Scientist: The target is the chemotaxis-related protein WspB from Burkholderiaceae, possibly just one domain of it: MLFLVFELDGERYALDAREIVRVLPLQPVRAFAGTPPFIAGVIDHEGAPVPVVDMAQLALGRPAHRLMSTRLVLVNDRADPRASQPRRLALLLECATRTQSFAPGDFAEGGIATPEARWLGPVARDALGFVQWVKVDQLLDARVRALLFPDPPSWQGGEDGNAHPTPMGRAS

The starting design is a 76-residue minibinder: NKKEALPDSEDFKAFIQYLENNGYTEFAEEFKKVAGNKDAFIKLFDKLLSSLSDEDDEERLYFLLMKADFEIFFQQ

Modelled complex:
């Protein structure tokens, strides 16, 4: 199995290549108010907004370093039961420049899983030490998904007298 | 008119050597021909990626990383 390997403060993490849609260089991220600190914001990818998860912020409580080796890695999150298709996330990953293969049996349970870090999957070992598998479908809980992927808003007339949205017609 | 010619970079030479060593010799020649043209070079990566089968996960990820590295090169 092939993995993208990234590093946070010298600790190595592995992202399954089958979950990766695209690897992007850094680009500006628009802030997204009212989200947890590990949601860095939103990028525009091919005309669609894609939320950005700062993995250094999630794992270590600090912003990711924005270096030449830092990448935005587009992945599919399949955990949302409301979606007929996978939700797209961009993972902001430090040192995301190497790949490594592991056999399926090289990964073992890491022992202790905390409720706050369910995204920490099984662990493999090589000559350099440990590599931790990242479970993409465990990165976000249901509350965060609802913030990032809300249902379409509904509105009614009120004190401000709003009308139903009227789409622009094709009429000239 | 700058001398940032991609063909002289170590990253490009390593990429061409990888293609030649891994059975992508026709693509290696195509990349050499378009190395002076950013848009043609990046479009050729999309052609390379489209030529891979769904079972070529190792090659696909490797080429995605290489494409991102060359996109960064062109931004400088």
């Amino acid at each position: 199995m092939l993995f993208l390997v990234f590093e946070l403060d010298g600790e190595r993490y592995a992202l399954d290549a089958r979950e990766i849609v695209r690897v992007l260089p850094l680009q500006p991220v628009r802030a997204f108010a009212g989200t947890p600190p590990f949601i860095a914001g939103v990028i525009d990818h091919e005309g669609a907004p894609v939320p950005v998860v700062d993995m250094a912020q999630l794992a270590l409580g600090r912003p990711a370093h924005r270096l030449m080796s830092t990448r935005l890695v587009l992945v599919n999150d399949r955990a949302d039961p409301r979606a007929s298709q996978p939700r797209r996330l961009a993972l902001l990953l430090e040192c995301a420049t190497r790949t490594q293969s592991f056999a399926p049996g090289d990964f073992a349970e890491g022992g202790i899983a905390t409720p706050e870090a369910r995204w920490l999957g099984p662990v493999a070992r090589d000559a350099l030490g440990f590599v931790q598998w990242v479970k993409v479908d465990q990165l976000l809980d249901a509350r965060v998904r609802a913030l990032l992927f809300p249902d379409p808003p509904s509105w009614q007339g009120g004190e401000d007298g709003n009308a139903h949205p009227t789409p622009m017609g094709r009429a000239s | 008119n700058k001398k940032e010619a991609l063909p002289d970079s170590e990253d490009f030479k390593a990429f061409i050597q990888y293609l030649e060593n891994n059975g992508y010799t026709e693509f290696a020649e195509e990349f050499k021909k378009v190395a002076g043209n950013k848009d043609a070079f990046i479009k050729l990566f999309d052609k390379l990626l489209s030529s891979l089968s769904d079972e070529d996960d190792e090659e696909r990820l490797y080429f995605l990383l290489m494409k991102a590295d060359f996109e960064i090169f062109f931004q400088q």

Where do they meet?

Colleague: The binder's fourth helix lies across a largely hydrophobic patch of target strands and loops, including Leu2, Leu4, Val23 and Pro25, with the target's Arg22 and Arg71 alongside. Every structure and outcome here is computed, and none is measured.

Scientist: The first round changes binder Glu10 to Lys. What happens?

Colleague: It is predicted to bind more tightly and becomes the current lead. Neither side chain, over in the first helix, makes steady contact with the target, and binder Ile72 loses its contact with target Met68. The contacts don't explain the gain.

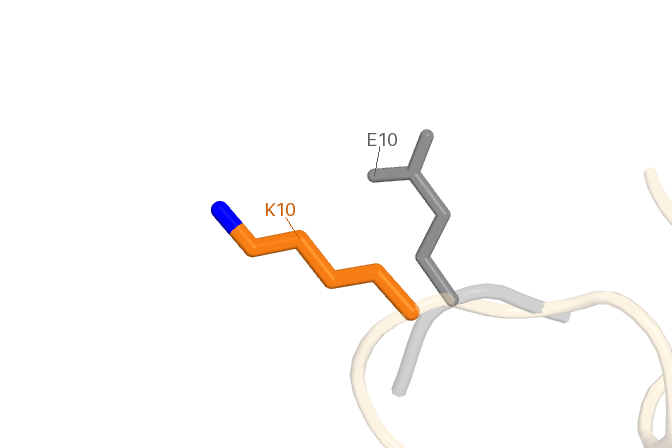
Glu10 to Lys, with no target residue near enough to draw; close-ups show old side chains in gray, new ones in orange and target residues in blue. In every panel, a dashed line is a polar contact in that particular model; the discussion ignores those that don't recur across predictions.

Scientist: With Lys10 carried forward, what about Ile72 to Gly?

Colleague: That ranks far worse. In the lead, this fourth-helix isoleucine rests against target Pro25 and Arg71; with glycine, the model cannot place the binder reliably. Glycine probably gives up both hydrophobic contact and helix stability.

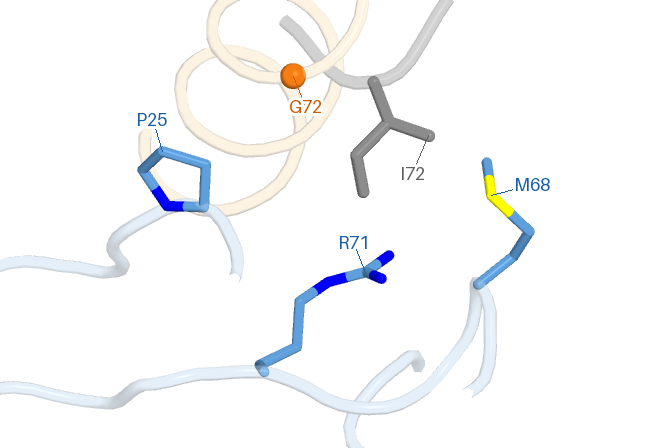
Ile72 to Gly, with target Pro25, Met68 and Arg71.

Scientist: And Leu64 to Tyr, in the same helix?

Colleague: It is much less likely to bind, by the model. Leucine lies against target Arg22, whereas the tyrosine variant has no dependable placement. A rigid ring may fit poorly here.

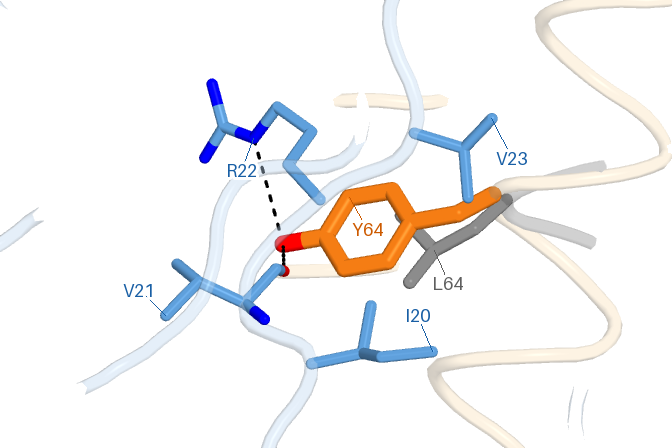
Leu64 to Tyr, with target Ile20, Val21, Arg22 and Val23.

Scientist: How does Glu71 to Leu fare?

Colleague: The mutation is predicted to be strongly deleterious. The binder's glutamate leans on target Pro25. Leucine might seem a natural partner for proline, yet no convincing complex emerges, so that contact alone doesn't explain the result.

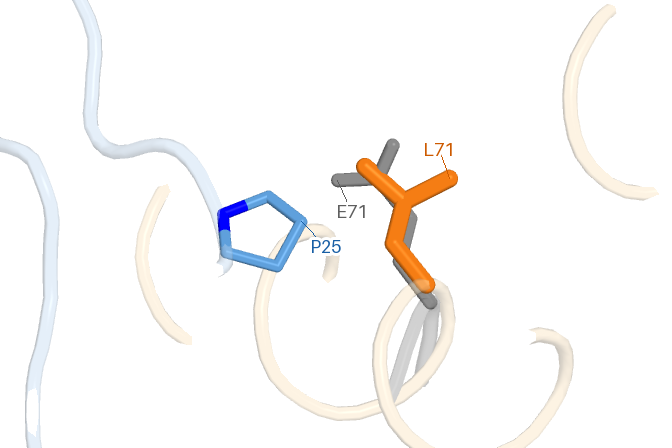
Glu71 to Leu, with target Pro25.

Scientist: What does Ala68 to Lys do?

Colleague: Binding is predicted to be much weaker. The binder's alanine sits against target Val23, and with lysine the binding arrangement becomes uncertain. A long, charged side chain probably lacks room there.

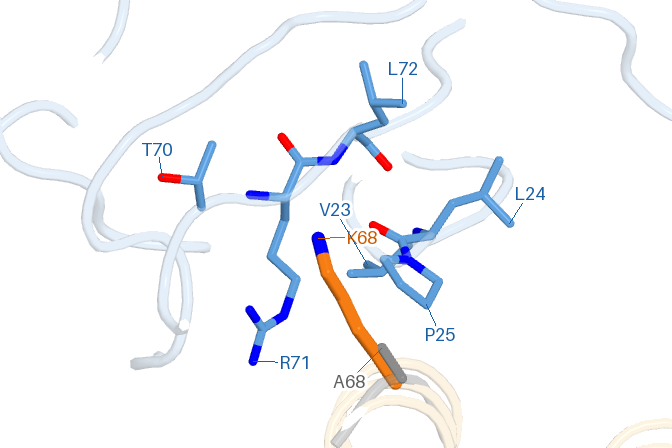
Ala68 to Lys laid onto the earlier design's pose, with target Val23, Leu24, Pro25, Thr70, Arg71 and Leu72.

Scientist: Next door, there is Asp69 to Gln.

Colleague: This ranks far worse. The aspartate forms a salt bridge with target Arg71, which neutral glutamine cannot reproduce. The model no longer settles on a complex, suggesting that the charge pair helps anchor the helix.

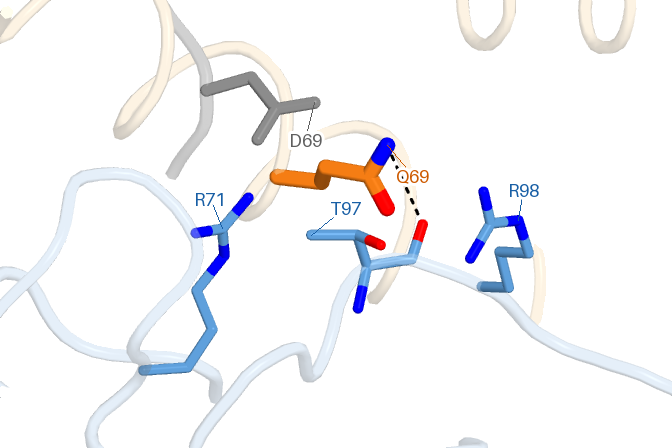
Asp69 to Gln, with target Arg71, Thr97 and Arg98.

Scientist: What about Asp56 to Gln together with Asp57 to Gln?

Colleague: The pair is predicted to bind much more tightly, and both join the current lead. Binder position 56, in the loop before the fourth helix, has no steady target contact either way. At 57, aspartate grazes target Leu2 and Arg18, while glutamine grazes only Leu2. Binder Leu65 also gains contact with target Thr97. Shedding negative charge from an acidic stretch may help, but these small contact changes explain little, and neither mutation can be credited alone.

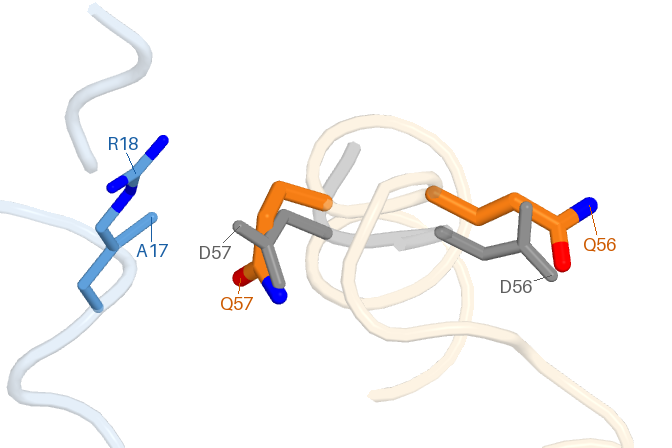
Asp56 to Gln and Asp57 to Gln, with target Ala17 and Arg18.

Scientist: And binder Glu4 to Leu?

Colleague: It is predicted to be neutral, so the lead keeps glutamate. This loop position has no lasting target contact with either residue, so removing an acid is not automatically useful.

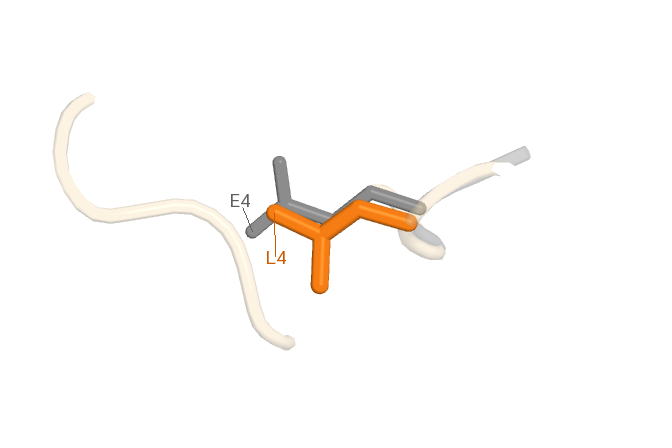
Glu4 to Leu, with no target residue near enough to draw.

Scientist: How about Leu64 to Trp?

Colleague: By the model, binding becomes far less likely. Leucine's contact with target Arg22 gives way to an unresolved complex, as it does with tyrosine. Tryptophan may likewise be the wrong shape.

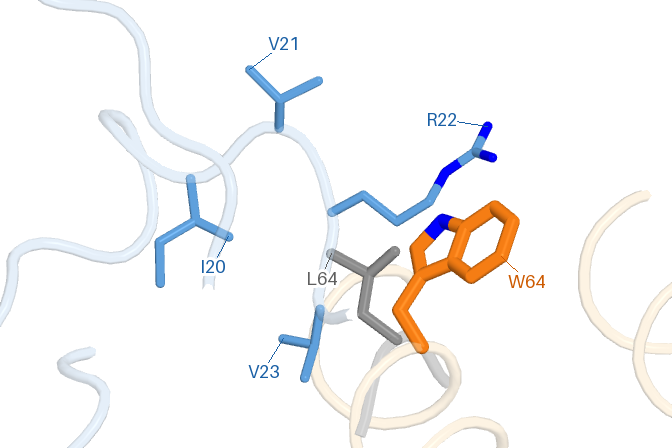
Leu64 to Trp, with target Ile20, Val21, Arg22 and Val23.

Scientist: This round combines Glu58 to Lys with Ile72 to Gly.

Colleague: The combination ranks far worse. In the lead, Glu58 touches target Leu2 at the start of the fourth helix, and Ile72 meets target Pro25 and Arg71 toward its end. The variant cannot be positioned with confidence. Gly72 has that effect alone, so we learn little about Lys58.

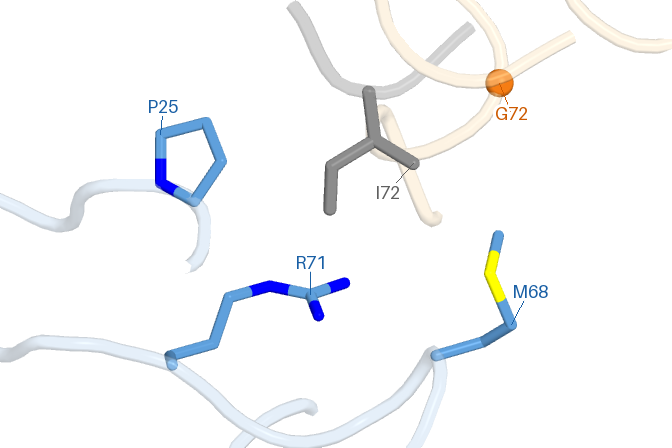
Ile72 to Gly laid onto the earlier design's pose, with target Pro25, Met68 and Arg71.

Scientist: What comes of Lys67 to Gln?

Colleague: It is predicted to be beneficial, and Gln67 enters the current lead. Lysine puts a positive charge near target Arg22; glutamine instead hydrogen-bonds to that arginine and nestles against it. Binder Glu71 gains a salt bridge to Arg22, and binder Arg60 a hydrogen bond to the backbone of target Ala17. Binder Leu61, Leu64 and Leu65 loosen from target Leu4, Arg22 and Thr97, respectively. Replacing repulsion with polar pairing seems to outweigh those losses.

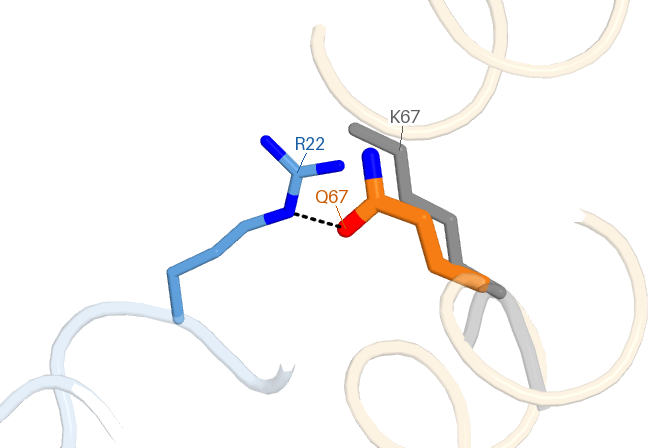
Lys67 to Gln, with target Arg22.

Scientist: On that lead, how does Leu64 to Ile do?

Colleague: It is predicted to bind much more weakly. Leucine now only brushes the target from Ile20 to Val23, while isoleucine presses against Arg22 and Val23. More contact is evidently not enough; branching near the backbone may suit the helix less well.

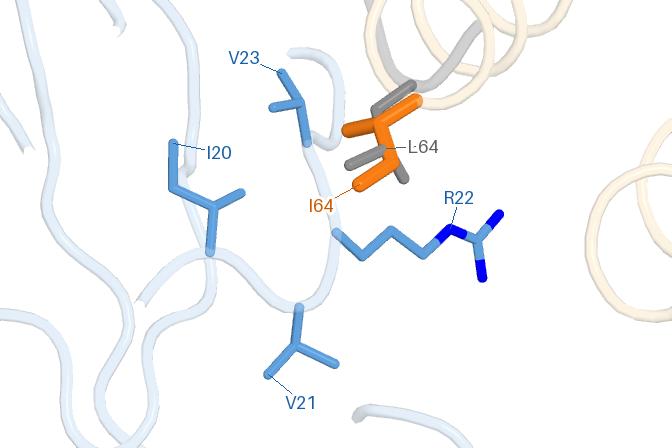
Leu64 to Ile, with target Ile20, Val21, Arg22 and Val23.

Scientist: And Glu58 to Ser with Ala68 to Ile?

Colleague: Together they rank far worse. Serine hardly reaches target Leu2, which glutamate contacts. Isoleucine keeps alanine's contacts with target Val23 and Leu24 and adds Pro25 and Arg71. Despite gains elsewhere, including a salt bridge from binder Asp46 to target Arg22, binder Gln67 lets go of Arg22 and Ile72 of Pro25. Bulk at 68 may shift the helix, though the two effects aren't separated.

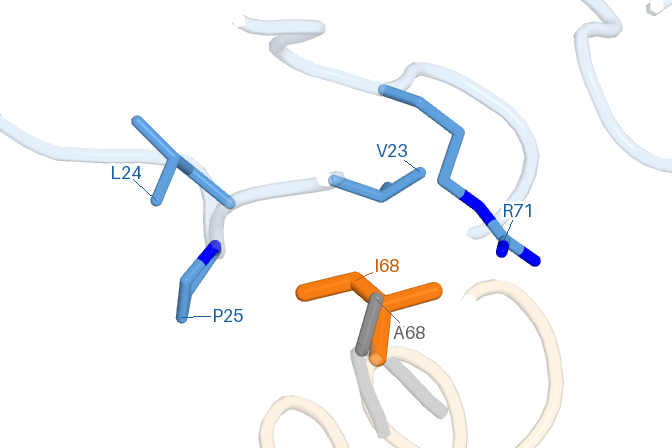
Ala68 to Ile, with target Val23, Leu24, Pro25 and Arg71.

Scientist: What about Leu64 to Gly with Gln76 to Lys?

Colleague: That pairing is predicted to be strongly deleterious. Glycine retains only a slight touch on target Val23, and lysine at the binder's tip loses glutamine's faint contact with target Met68. Binder Ala68 and Ile72 gain contacts, but Arg60 loses its hydrogen bonds to the backbone of target Ala17 and Ile20. Glycine may loosen the helix, although either mutation could contribute.

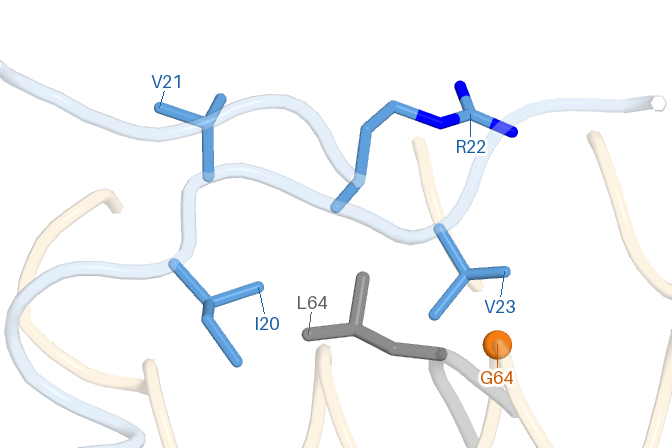
Leu64 to Gly, with target Ile20, Val21, Arg22 and Val23.

Scientist: And Leu64 to Val by itself?

Colleague: Much weaker binding is predicted. Valine makes firmer contact with target Val23 than leucine does, but binder Arg60 loses its bond to target Ala17. Like isoleucine, valine branches near the backbone and may be a poorer helix residue.

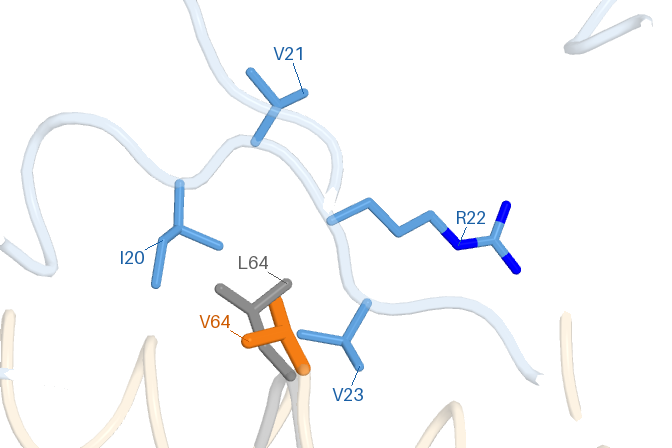
Leu64 to Val, with target Ile20, Val21, Arg22 and Val23.

Scientist: How do Glu58 to Asp and Glu71 to Leu do together?

Colleague: They rank worse. Contacts with target Leu2 and Pro25 survive, but leucine cannot keep the salt bridge to target Arg22. Binder Asp46 pairs with that arginine instead, and Arg60 swaps target Ala17 for Val21. Both variants with Leu71 lose ground, which suggests glutamate is preferred, though Asp58 may share the cost here.

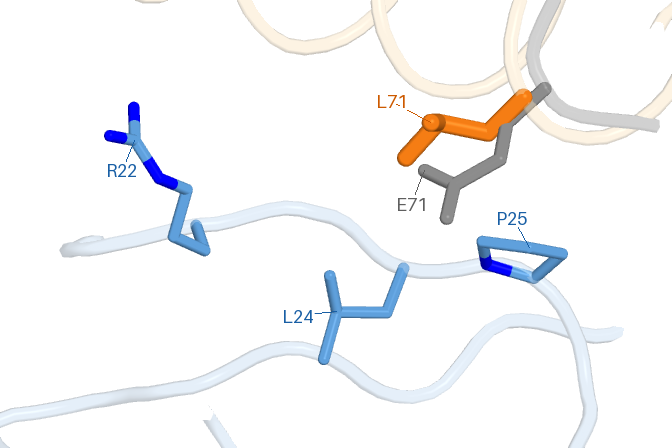
Glu71 to Leu, with target Arg22, Leu24 and Pro25.

Scientist: What does the model make of Leu64 to Phe?

Colleague: It is far less likely to bind, by the model. Leucine's light touch along target Ile20 to Val23 gives way to no trustworthy placement. This ring lacks tyrosine's hydroxyl, so shape seems a likelier problem than polarity.

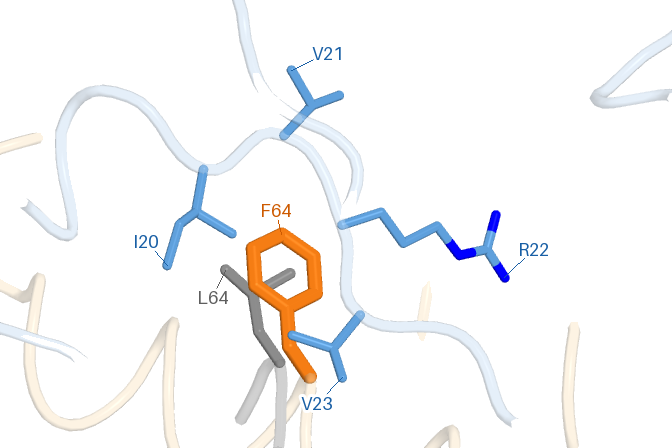
Leu64 to Phe, with target Ile20, Val21, Arg22 and Val23.

Scientist: And Leu64 to Met with Ile72 to Asn?

Colleague: The variant is predicted to bind much more weakly. Methionine lies more firmly against target Ile20, Arg22 and Val23, while asparagine trades target Pro25 for Met68. Binder Asp46 gains a salt bridge to target Arg22, but Glu71 loses its own and Gln67 sits less closely. Neither mutation is isolated.

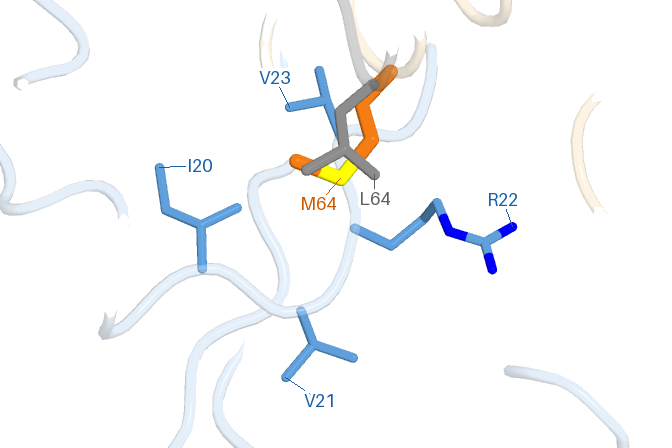
Leu64 to Met, with target Ile20, Val21, Arg22 and Val23.

Scientist: Which design comes out best overall?

Colleague: The one carrying Glu10 to Lys, Asp56 to Gln, Asp57 to Gln and Lys67 to Gln. It ranks far better than the start, with a confidently predicted interface. Its sequence is: NKKEALPDSKDFKAFIQYLENNGYTEFAEEFKKVAGNKDAFIKLFDKLLSSLSDEQQEERLYFLLMQADFEIFFQQ

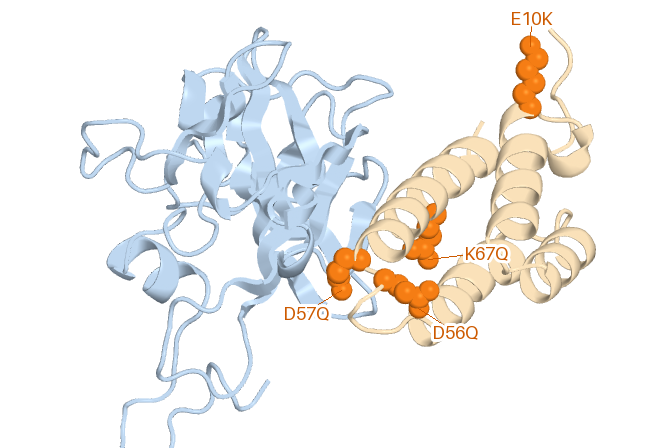
The final complex, with the target in pale blue, the binder in pale orange and side chains that differ from the start as orange spheres.

Scientist: So what does this target want from a binder?

Colleague: The predictions favor a helix with a closely fitted hydrophobic face: binder Leu61 against target Leu2 and Thr99, Leu65 against Leu4 and Val23, a small Ala68 against Val23 and Leu24, and Ile72 against Pro25. Position 64 favors leucine despite its light contact.

Around that face, they favor partners for the target's arginines: binder Asp69 for Arg71, and neutral Gln67 with acidic Glu71 for Arg22. Binder Arg60 hydrogen-bonds to the target backbone, and Glu58 rests against target Leu2. Lys10 and the glutamine pair at 56 and 57 are favored too, for less clear reasons.

They disfavor positive charge at binder position 67, losing the acids at 69 or 71, glycine at 72, and rings or branching near the backbone at 64. Larger side chains at 68 are probably best avoided too.